A nanobody against a bacterial DUF86 domain-containing protein

The target is a bacterial DUF86 domain-containing protein, with the sequence: MCVPSSDPIQRFQDILENIARIERYTDGFDLPAFMGDHRTYDAVERCLERISEASKKLGTVAETLCPDIPWPKIRALGNFLRHE

The starting nanobody, numbered sequentially along its chain, is: QVQLQESGGGLVQAGGSLTLSCAVSGLFPFPRPMGWFRQAPGKEREFVAAISWDGGSTYYTDSVKGRFTISRDNAKNTVFLQMNSLKPEDTAVYYCAAPRLLSQSDGTSPEGYNYWGQGTQVTVSS

The two are predicted to dock like this:
Amino acid sequence: MCVPSSDPIQRFQDILENIARIERYTDGFDLPAFMGDHRTYDAVERCLERISEASKKLGTVAETLCPDIPWPKIRALGNFLRHE
Amino acid sequence: QVQLQESGGGLVQAGGSLTLSCAVSGLFPFPRPMGWFRQAPGKEREFVAAISWDGGSTYYTDSVKGRFTISRDNAKNTVFLQMNSLKPEDTAVYYCAAPRLLSQSDGTSPEGYNYWGQGTQVTVSS
């Protein structure tokens, strides 16, 4: 059983892993096909939730500590999917 | 299956106009920027224009500013390059390109783009 961790390195690794998953899940889908594939859609939403939770555990400096993470694109994708 | 297909190239006299189109399939339009590049014989592929995912920001190499306009229609998953006041120096194969969905790379370097069309030839005669 994995013990919950507040280790900043683990939080960064969680974020990077879920970004890689989103890339894999969305590659090959245009928007209508993606929106009609409920399993893949739910998987992407789950990945976005995991990124959000890891960011919250890093605190207000997450964007400063992880400048290589495309935070504006992640936020834009999440907002887009919630409104579509 | 990812596919970028350019169209609209051809032969045109200097001072003329062409509209290039790039039909995109298998890729999300949001939050994905798109770019146009060109390659003349014997030269490296160079940046021409880029557009943000929502169309709110556009970027152009200096030699095409004021003459070329990039735009996009995300409902049709299509990107356009309107080319006016064409010069013989604009002769090249024009490529549409897309980065990975959550890429960090800037929009002006070909290394930041992962998906490329096969290109459309534009020839400007004097």

All structures and changes in binding described here are computed predictions, and none has been measured.

The first variant of the nanobody is P29→E + L102→P. P29, in CDR1, only grazes target L31, while L102, in CDR3, rests against target I19, I22, K73 and I74 and makes a backbone hydrogen bond to E23. Predicted binding is greatly reduced, and no reliable pose emerges. Proline lacks an amide hydrogen and constrains the backbone, so it may suit position 102 poorly, although the new charge at 29 could also contribute.

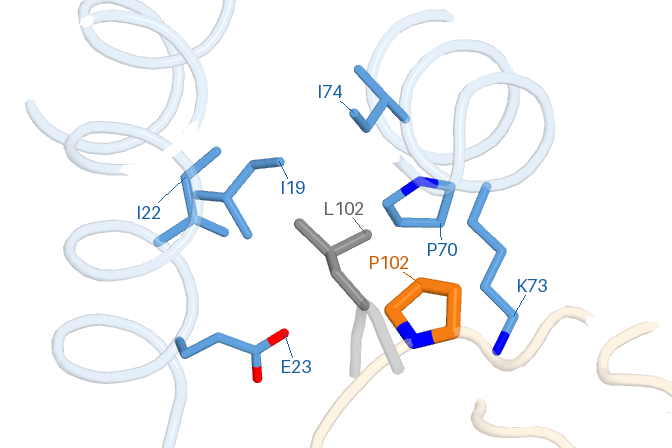
L102→P overlaid on the parent pose near target I19, I22 and I74, with the old side chain gray, the new one orange and target residues blue. In every panel, a dashed line is a polar contact in that particular model; some don't hold up in repeat predictions, and the text doesn't count them.

Next comes P29→G + F30→L, which replaces the lightly engaged proline and the neighboring ring that lies against target F80. By the model, this variant is much less likely to bind, and its placement is uncertain. Glycine may loosen CDR1 just as leucine gives up an aromatic contact.

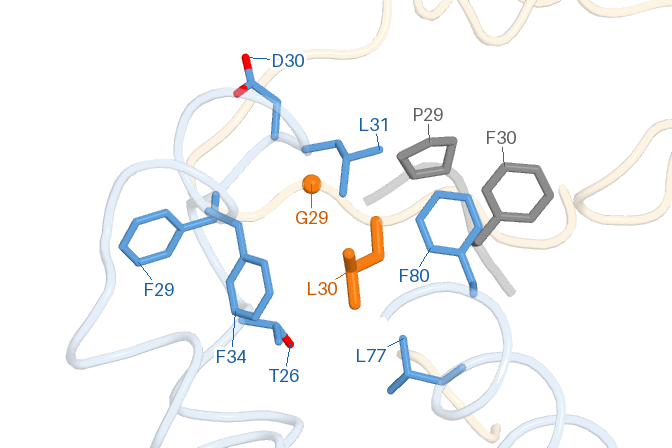
P29→G + F30→L on the parent pose, near target L31, L77 and F80.

F28→M + L102→F + Q104→A alters both loops. Besides L102, it replaces F28, which touches target F29, D30, L31, F34 and L77, and Q104, which hydrogen-bonds to the backbone of target P67, D68 and I69. Predicted binding is reduced, with no dependable pose. Alanine cannot make the glutamine's side-chain bonds, but its share of the loss is unknown.

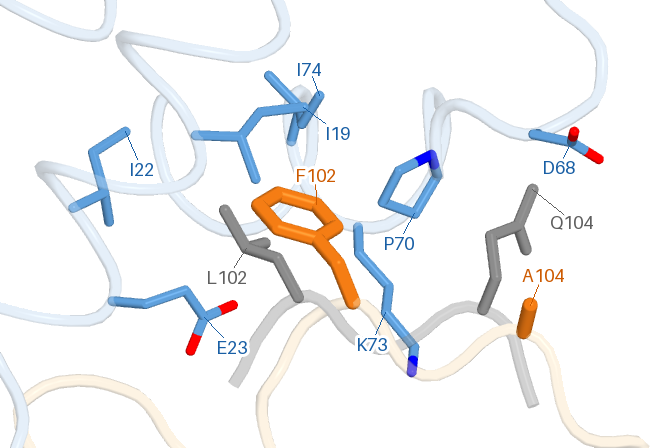
L102→F + Q104→A on the parent pose, near target I19, I22, D68 and P70.

In F28→I + P31→W, F28 changes along with a proline that sits against target K73 and L77. The model finds this variant less likely to bind and cannot place it confidently. Tryptophan may be too bulky for the proline's space, or the branched isoleucine may fit poorly at 28.

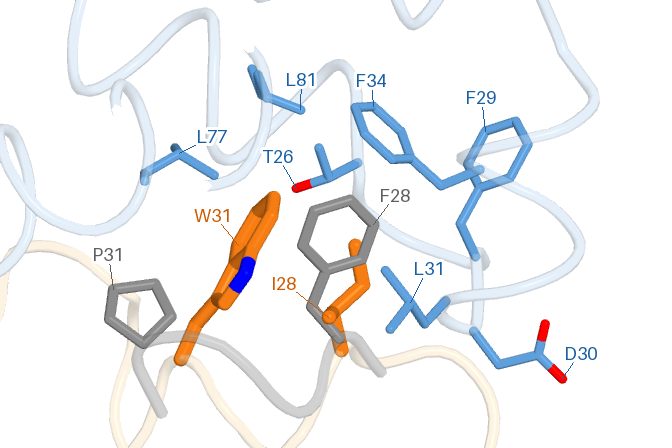
F28→I + P31→W near target L31, F34 and L77.

F28→M + L102→F + S103→G revisits positions 28 and 102 and trims S103, whose backbone hydrogen-bonds to target K73. Predicted binding is reduced, again without a trustworthy pose. Glycine can still make a backbone bond, so the parent's contacts offer no clear explanation.

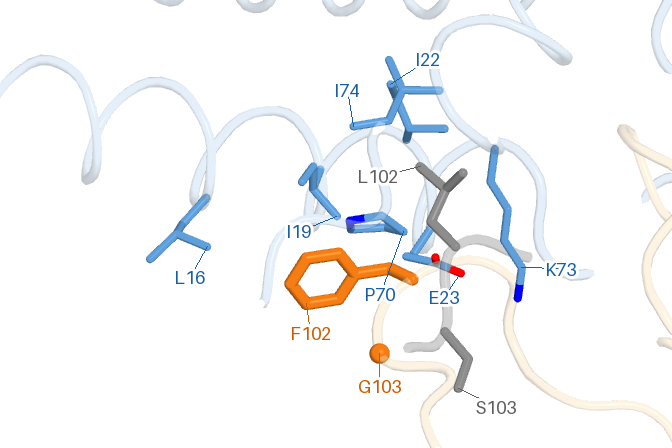
L102→F + S103→G on the parent pose, near target I19, I22, K73 and I74.

P33→D + L102→F + S103→G joins the same CDR3 pair to a substitution at P33, a CDR1 residue that just brushes target K73. Predicted binding is improved, and this becomes the parent sequence. D33 forms a salt bridge with target K73, and G103 keeps the backbone bond to it. F102 retains the leucine's contacts and extends its packing to target E23, P70 and L77. Nanobody R100 gains a salt bridge with target E23, while L101 loses its backbone bond there. Charge pairing and fuller hydrophobic packing probably help, though the preceding variant shows that the CDR3 pair is not enough in every setting.

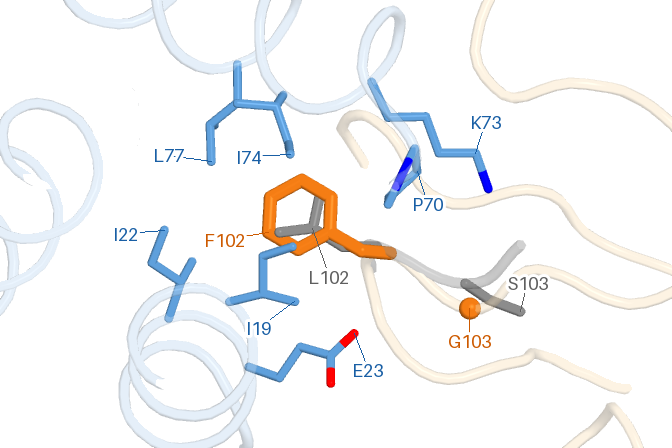
L102→F + S103→G among target I19, I22, P70, K73, I74 and L77.

From this parent sequence, F30→M + F102→N replaces two rings: F30, now against target A76, L77 and F80, and the broadly packed F102. The variant is far less likely to bind, by the model, and has no credible pose. A small polar asparagine is probably a poor partner for the target's isoleucines.

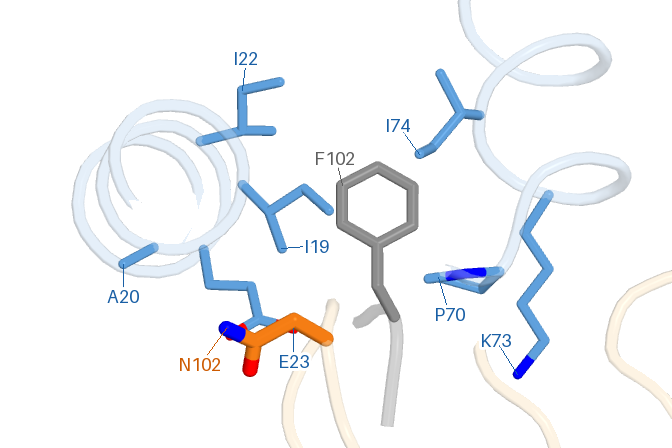
F102→N on the parent pose, near target I19, I22 and I74.

L27→K + F102→I tries an aliphatic side chain at 102 and a charge at L27, which skims target D27, F29 and D30. Predicted binding is sharply reduced. No reliable pose appears, despite the acidic neighbors available to lysine. Isoleucine branches close to the backbone and may not reach the surface that the ring covers.

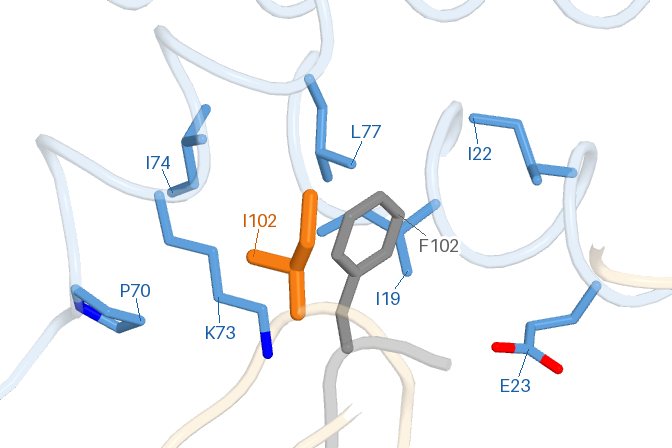
F102→I among target I19, I22, I74 and L77.

G26→Y + D33→S + G103→R replaces a CDR1 glycine that bonds backbone to backbone with target G28 and F29, along with two residues that bond to target K73. The model makes binding much less likely and settles on no pose. Serine cannot keep the salt bridge, and tyrosine may crowd the close backbone approach.

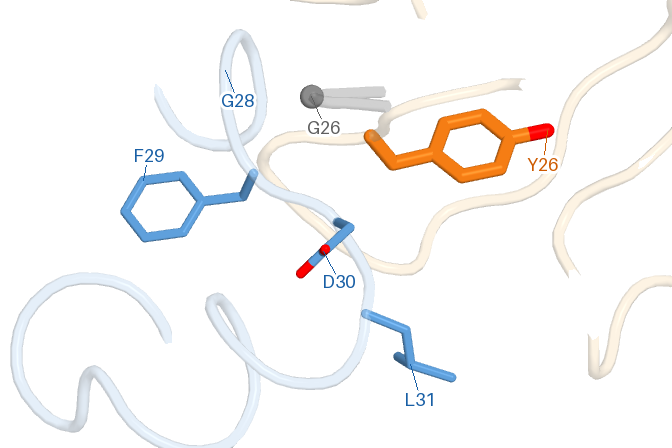
G26→Y on the parent pose, near target G28, F29 and D30.

D33→P + R100→G + Q104→I changes the salt-bridge partners of target K73 and E23, plus a glutamine that now only grazes target D68, I69 and P70. Predicted binding is strongly reduced, and the placement is unreliable. Losing both charge pairs is a plausible cause.

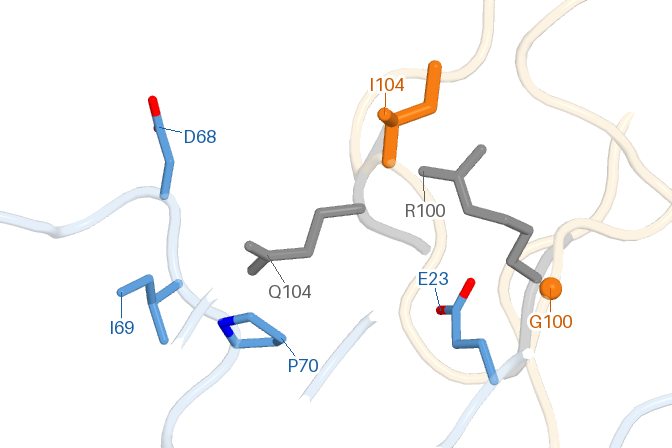
R100→G + Q104→I near target E23, D68 and P70.

F102→L + Q104→R exchanges the ring packed against target I19, I22 and I74 for the original leucine, and puts a charge at the lightly engaged 104. This variant is much less likely to bind in the model, which gives no firm pose. Leucine was accommodated in the starting design, so the arginine or the altered surroundings may matter as well as the lost ring.

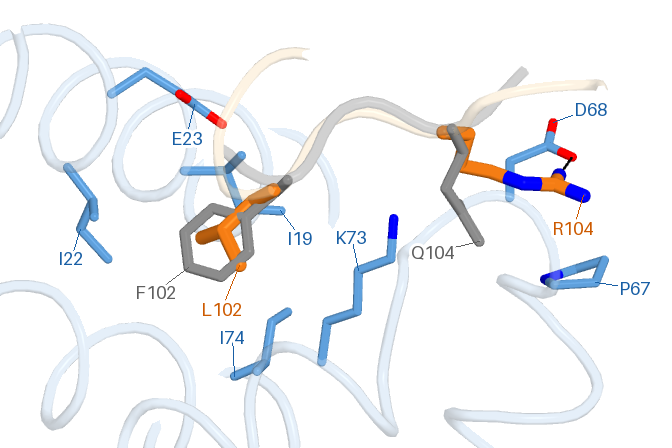
F102→L + Q104→R near target I19, I22, D68 and I74.

G26→N + Y115→R replaces the glycine bonded to target G28 and F29 and a CDR3 tyrosine that hydrogen-bonds to target D27. Predicted binding is greatly reduced, with no convincing pose. Arginine could in principle pair with aspartate, but it may lack the right geometry, or position 26 may have no room for a side chain.

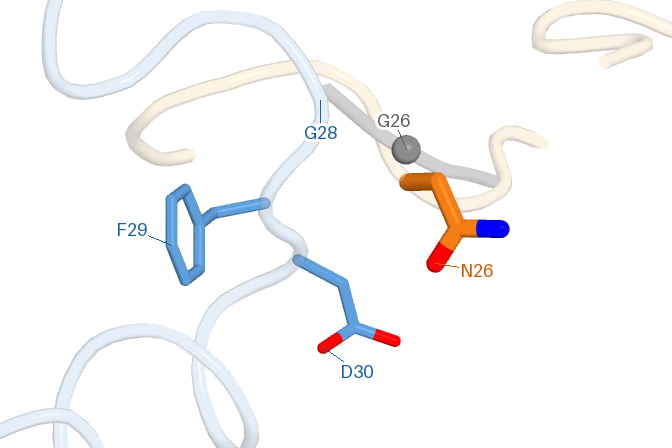
G26→N on the parent pose, near target G28, F29 and D30.

In F28→M + S109→G, the outgoing phenylalanine touches target L31, F34 and L77 and shares a backbone bond with F29, whereas S109, in CDR3, has no lasting target contact. Predicted binding is greatly improved, making this the new parent sequence. M28 keeps the backbone bond and lies against target T26, L31 and F34, while nanobody L101 loses its contact with T26. Flexible methionine may fit this patch better, and G109, still without a steady contact, may ease the shape of CDR3. Neither can be credited alone, especially as F28→M also appeared in two variants that fared worse.

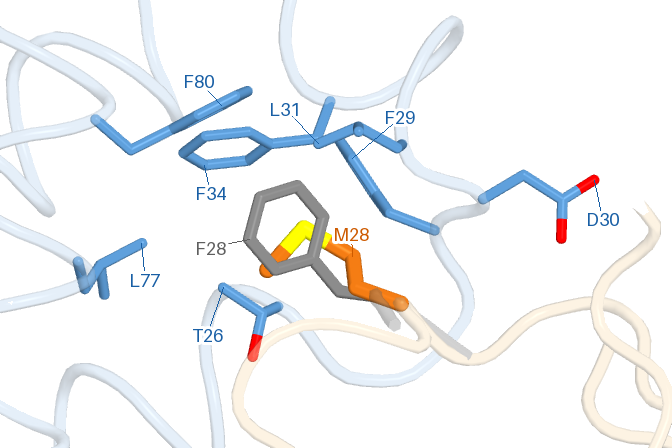
F28→M among target T26, L31, F34 and L77.

G26→S + M28→V follows. G26 now has backbone bonds to target G28, F29 and D30, and M28 covers the patch at T26, L31 and F34. By the model, binding becomes far less likely, and no pose is dependable. Valine may be too short, while even a small serine could disturb the backbone pairing.

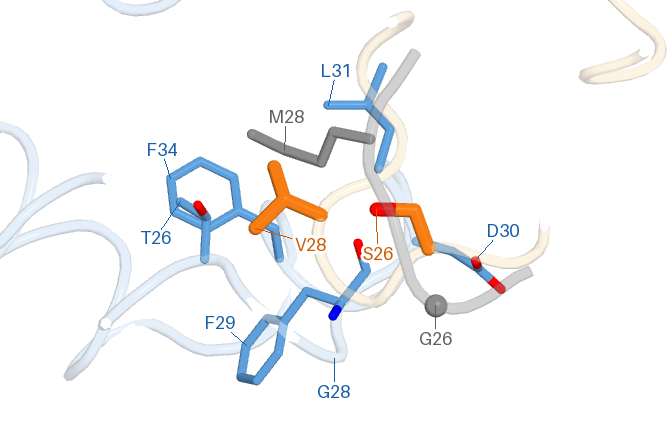
G26→S + M28→V on the parent pose, near target G28, F29, L31 and F34.

F30→M + W53→L replaces the ring on target A76, L77 and F80 and a CDR2 tryptophan lying against target K73 and A76. Predicted binding is greatly reduced. M30 keeps only F80, and L53 hardly reaches the tryptophan's partners. Nanobody M28 also loses target L31, although L101 regains T26. The two rings seem to cover this helix better than aliphatic chains can.

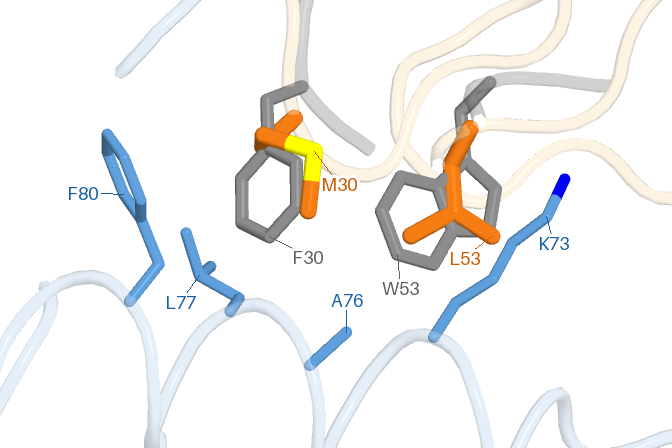
F30→M + W53→L near target K73, A76, L77 and F80.

F30→M + W53→Q + F102→Y changes the same two rings and adds a hydroxyl to the one beside target I19, I22 and I74. The variant is predicted to be much less likely to bind and cannot be placed reliably. Beyond the likely loss of packing at 30 and 53, burying a hydroxyl among hydrophobic residues may carry a cost.

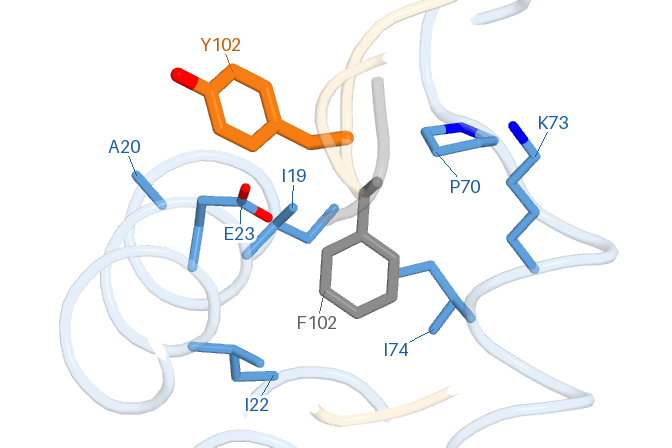
F102→Y near target I19, I22, E23 and I74.

L27→Y + F30→P alters the leucine that skims target D27, F29 and D30 and the ring on A76, L77 and F80. Predicted binding is strongly reduced. Y27 makes only glancing contact, and P30 lies against target K73, A76 and L77. Nanobody P29 picks up target L31 and F80, and W53 picks up P72, but G26 and M28 lose their backbone bonds to the target's G28–F29 loop segment. CDR1 appears to shift, and the added packing does not seem to repay those bonds.

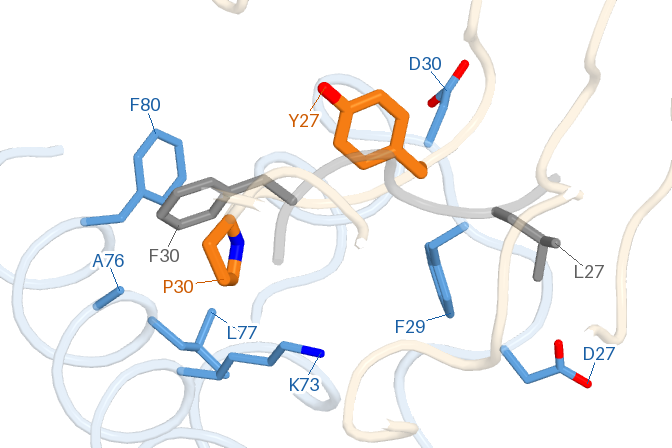
L27→Y + F30→P near target F29, D30, A76, L77 and F80.

L27→M + R100→T + G103→K changes the lightly engaged leucine, the arginine paired with target E23 and the glycine bonded to target K73. The model finds it less likely to bind. M27 gains a backbone bond with target F29 and K103 keeps the one to K73, but T100 scarcely touches E23. The lost salt bridge is a likely cause, perhaps compounded by placing one lysine near another.

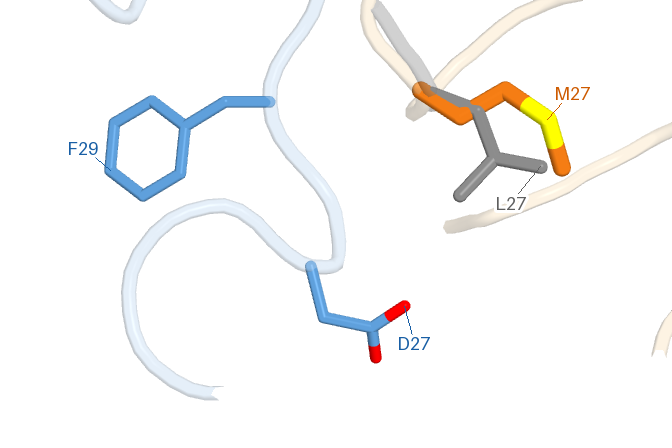
L27→M beside target D27 and F29.

L27→Y + R100→L + F102→I replaces the same leucine and arginine, together with the ring packed against target I19, I22 and I74. Predicted binding is greatly reduced, without a reliable pose. Leucine cannot pair with the target's E23 charge, and isoleucine may again underfill the site at 102.

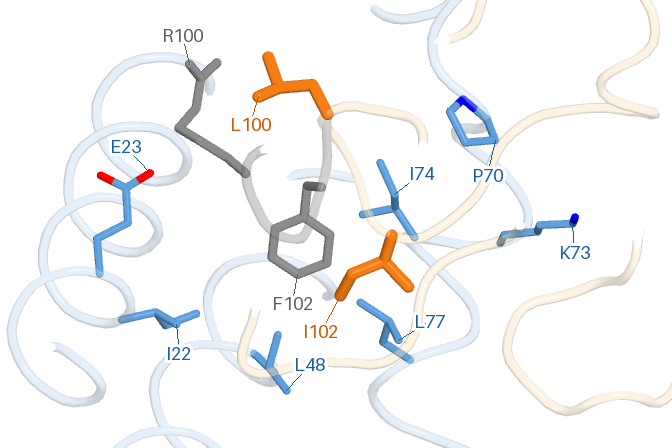
R100→L + F102→I near target I22, E23, I74 and L77.

The best design overall carries F28→M + P33→D + L102→F + S103→G + S109→G. Its predicted binding is greatly improved over the start, with moderate confidence in the modelled interface.

Its sequence is: QVQLQESGGGLVQAGGSLTLSCAVSGLMPFPRDMGWFRQAPGKEREFVAAISWDGGSTYYTDSVKGRFTISRDNAKNTVFLQMNSLKPEDTAVYYCAAPRLFGQSDGTGPEGYNYWGQGTQVTVSS

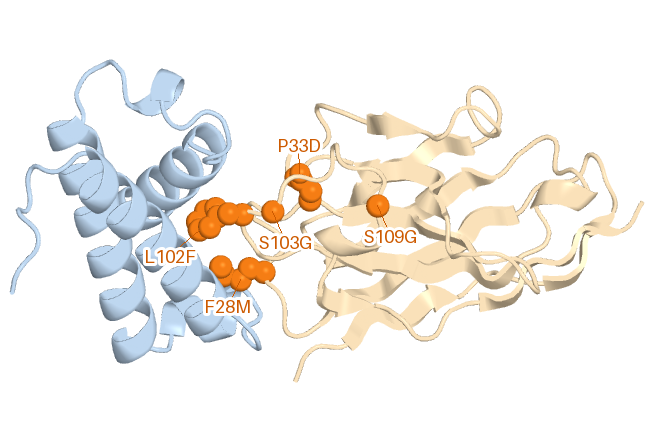
The whole final complex, with the target pale blue, the nanobody pale orange and side chains that differ from the start as orange spheres.

For this target, the predictions favor hydrophobic packing supported by charge pairs and backbone bonds. In the nanobody, they favor phenylalanine at 102 against target I19, I22, P70, I74 and L77, methionine at 28 against T26, L31 and F34, and aromatic rings at 30 and 53 along the helix from target K73 to F80. An acidic residue at 33 and an arginine at 100 complement target K73 and E23. Glycine at 26 lets CDR1 pair with the target's backbone, and the favored design also keeps P31 and G103 against target K73 and Y115 bonded to target D27.

The predictions disfavor a side chain at 26, β-branched residues at 28 or 102, proline or polar groups at 102, non-aromatic residues at 30 and 53, and loss of either salt bridge. Because every variant combines substitutions, these preferences are inferences from combinations.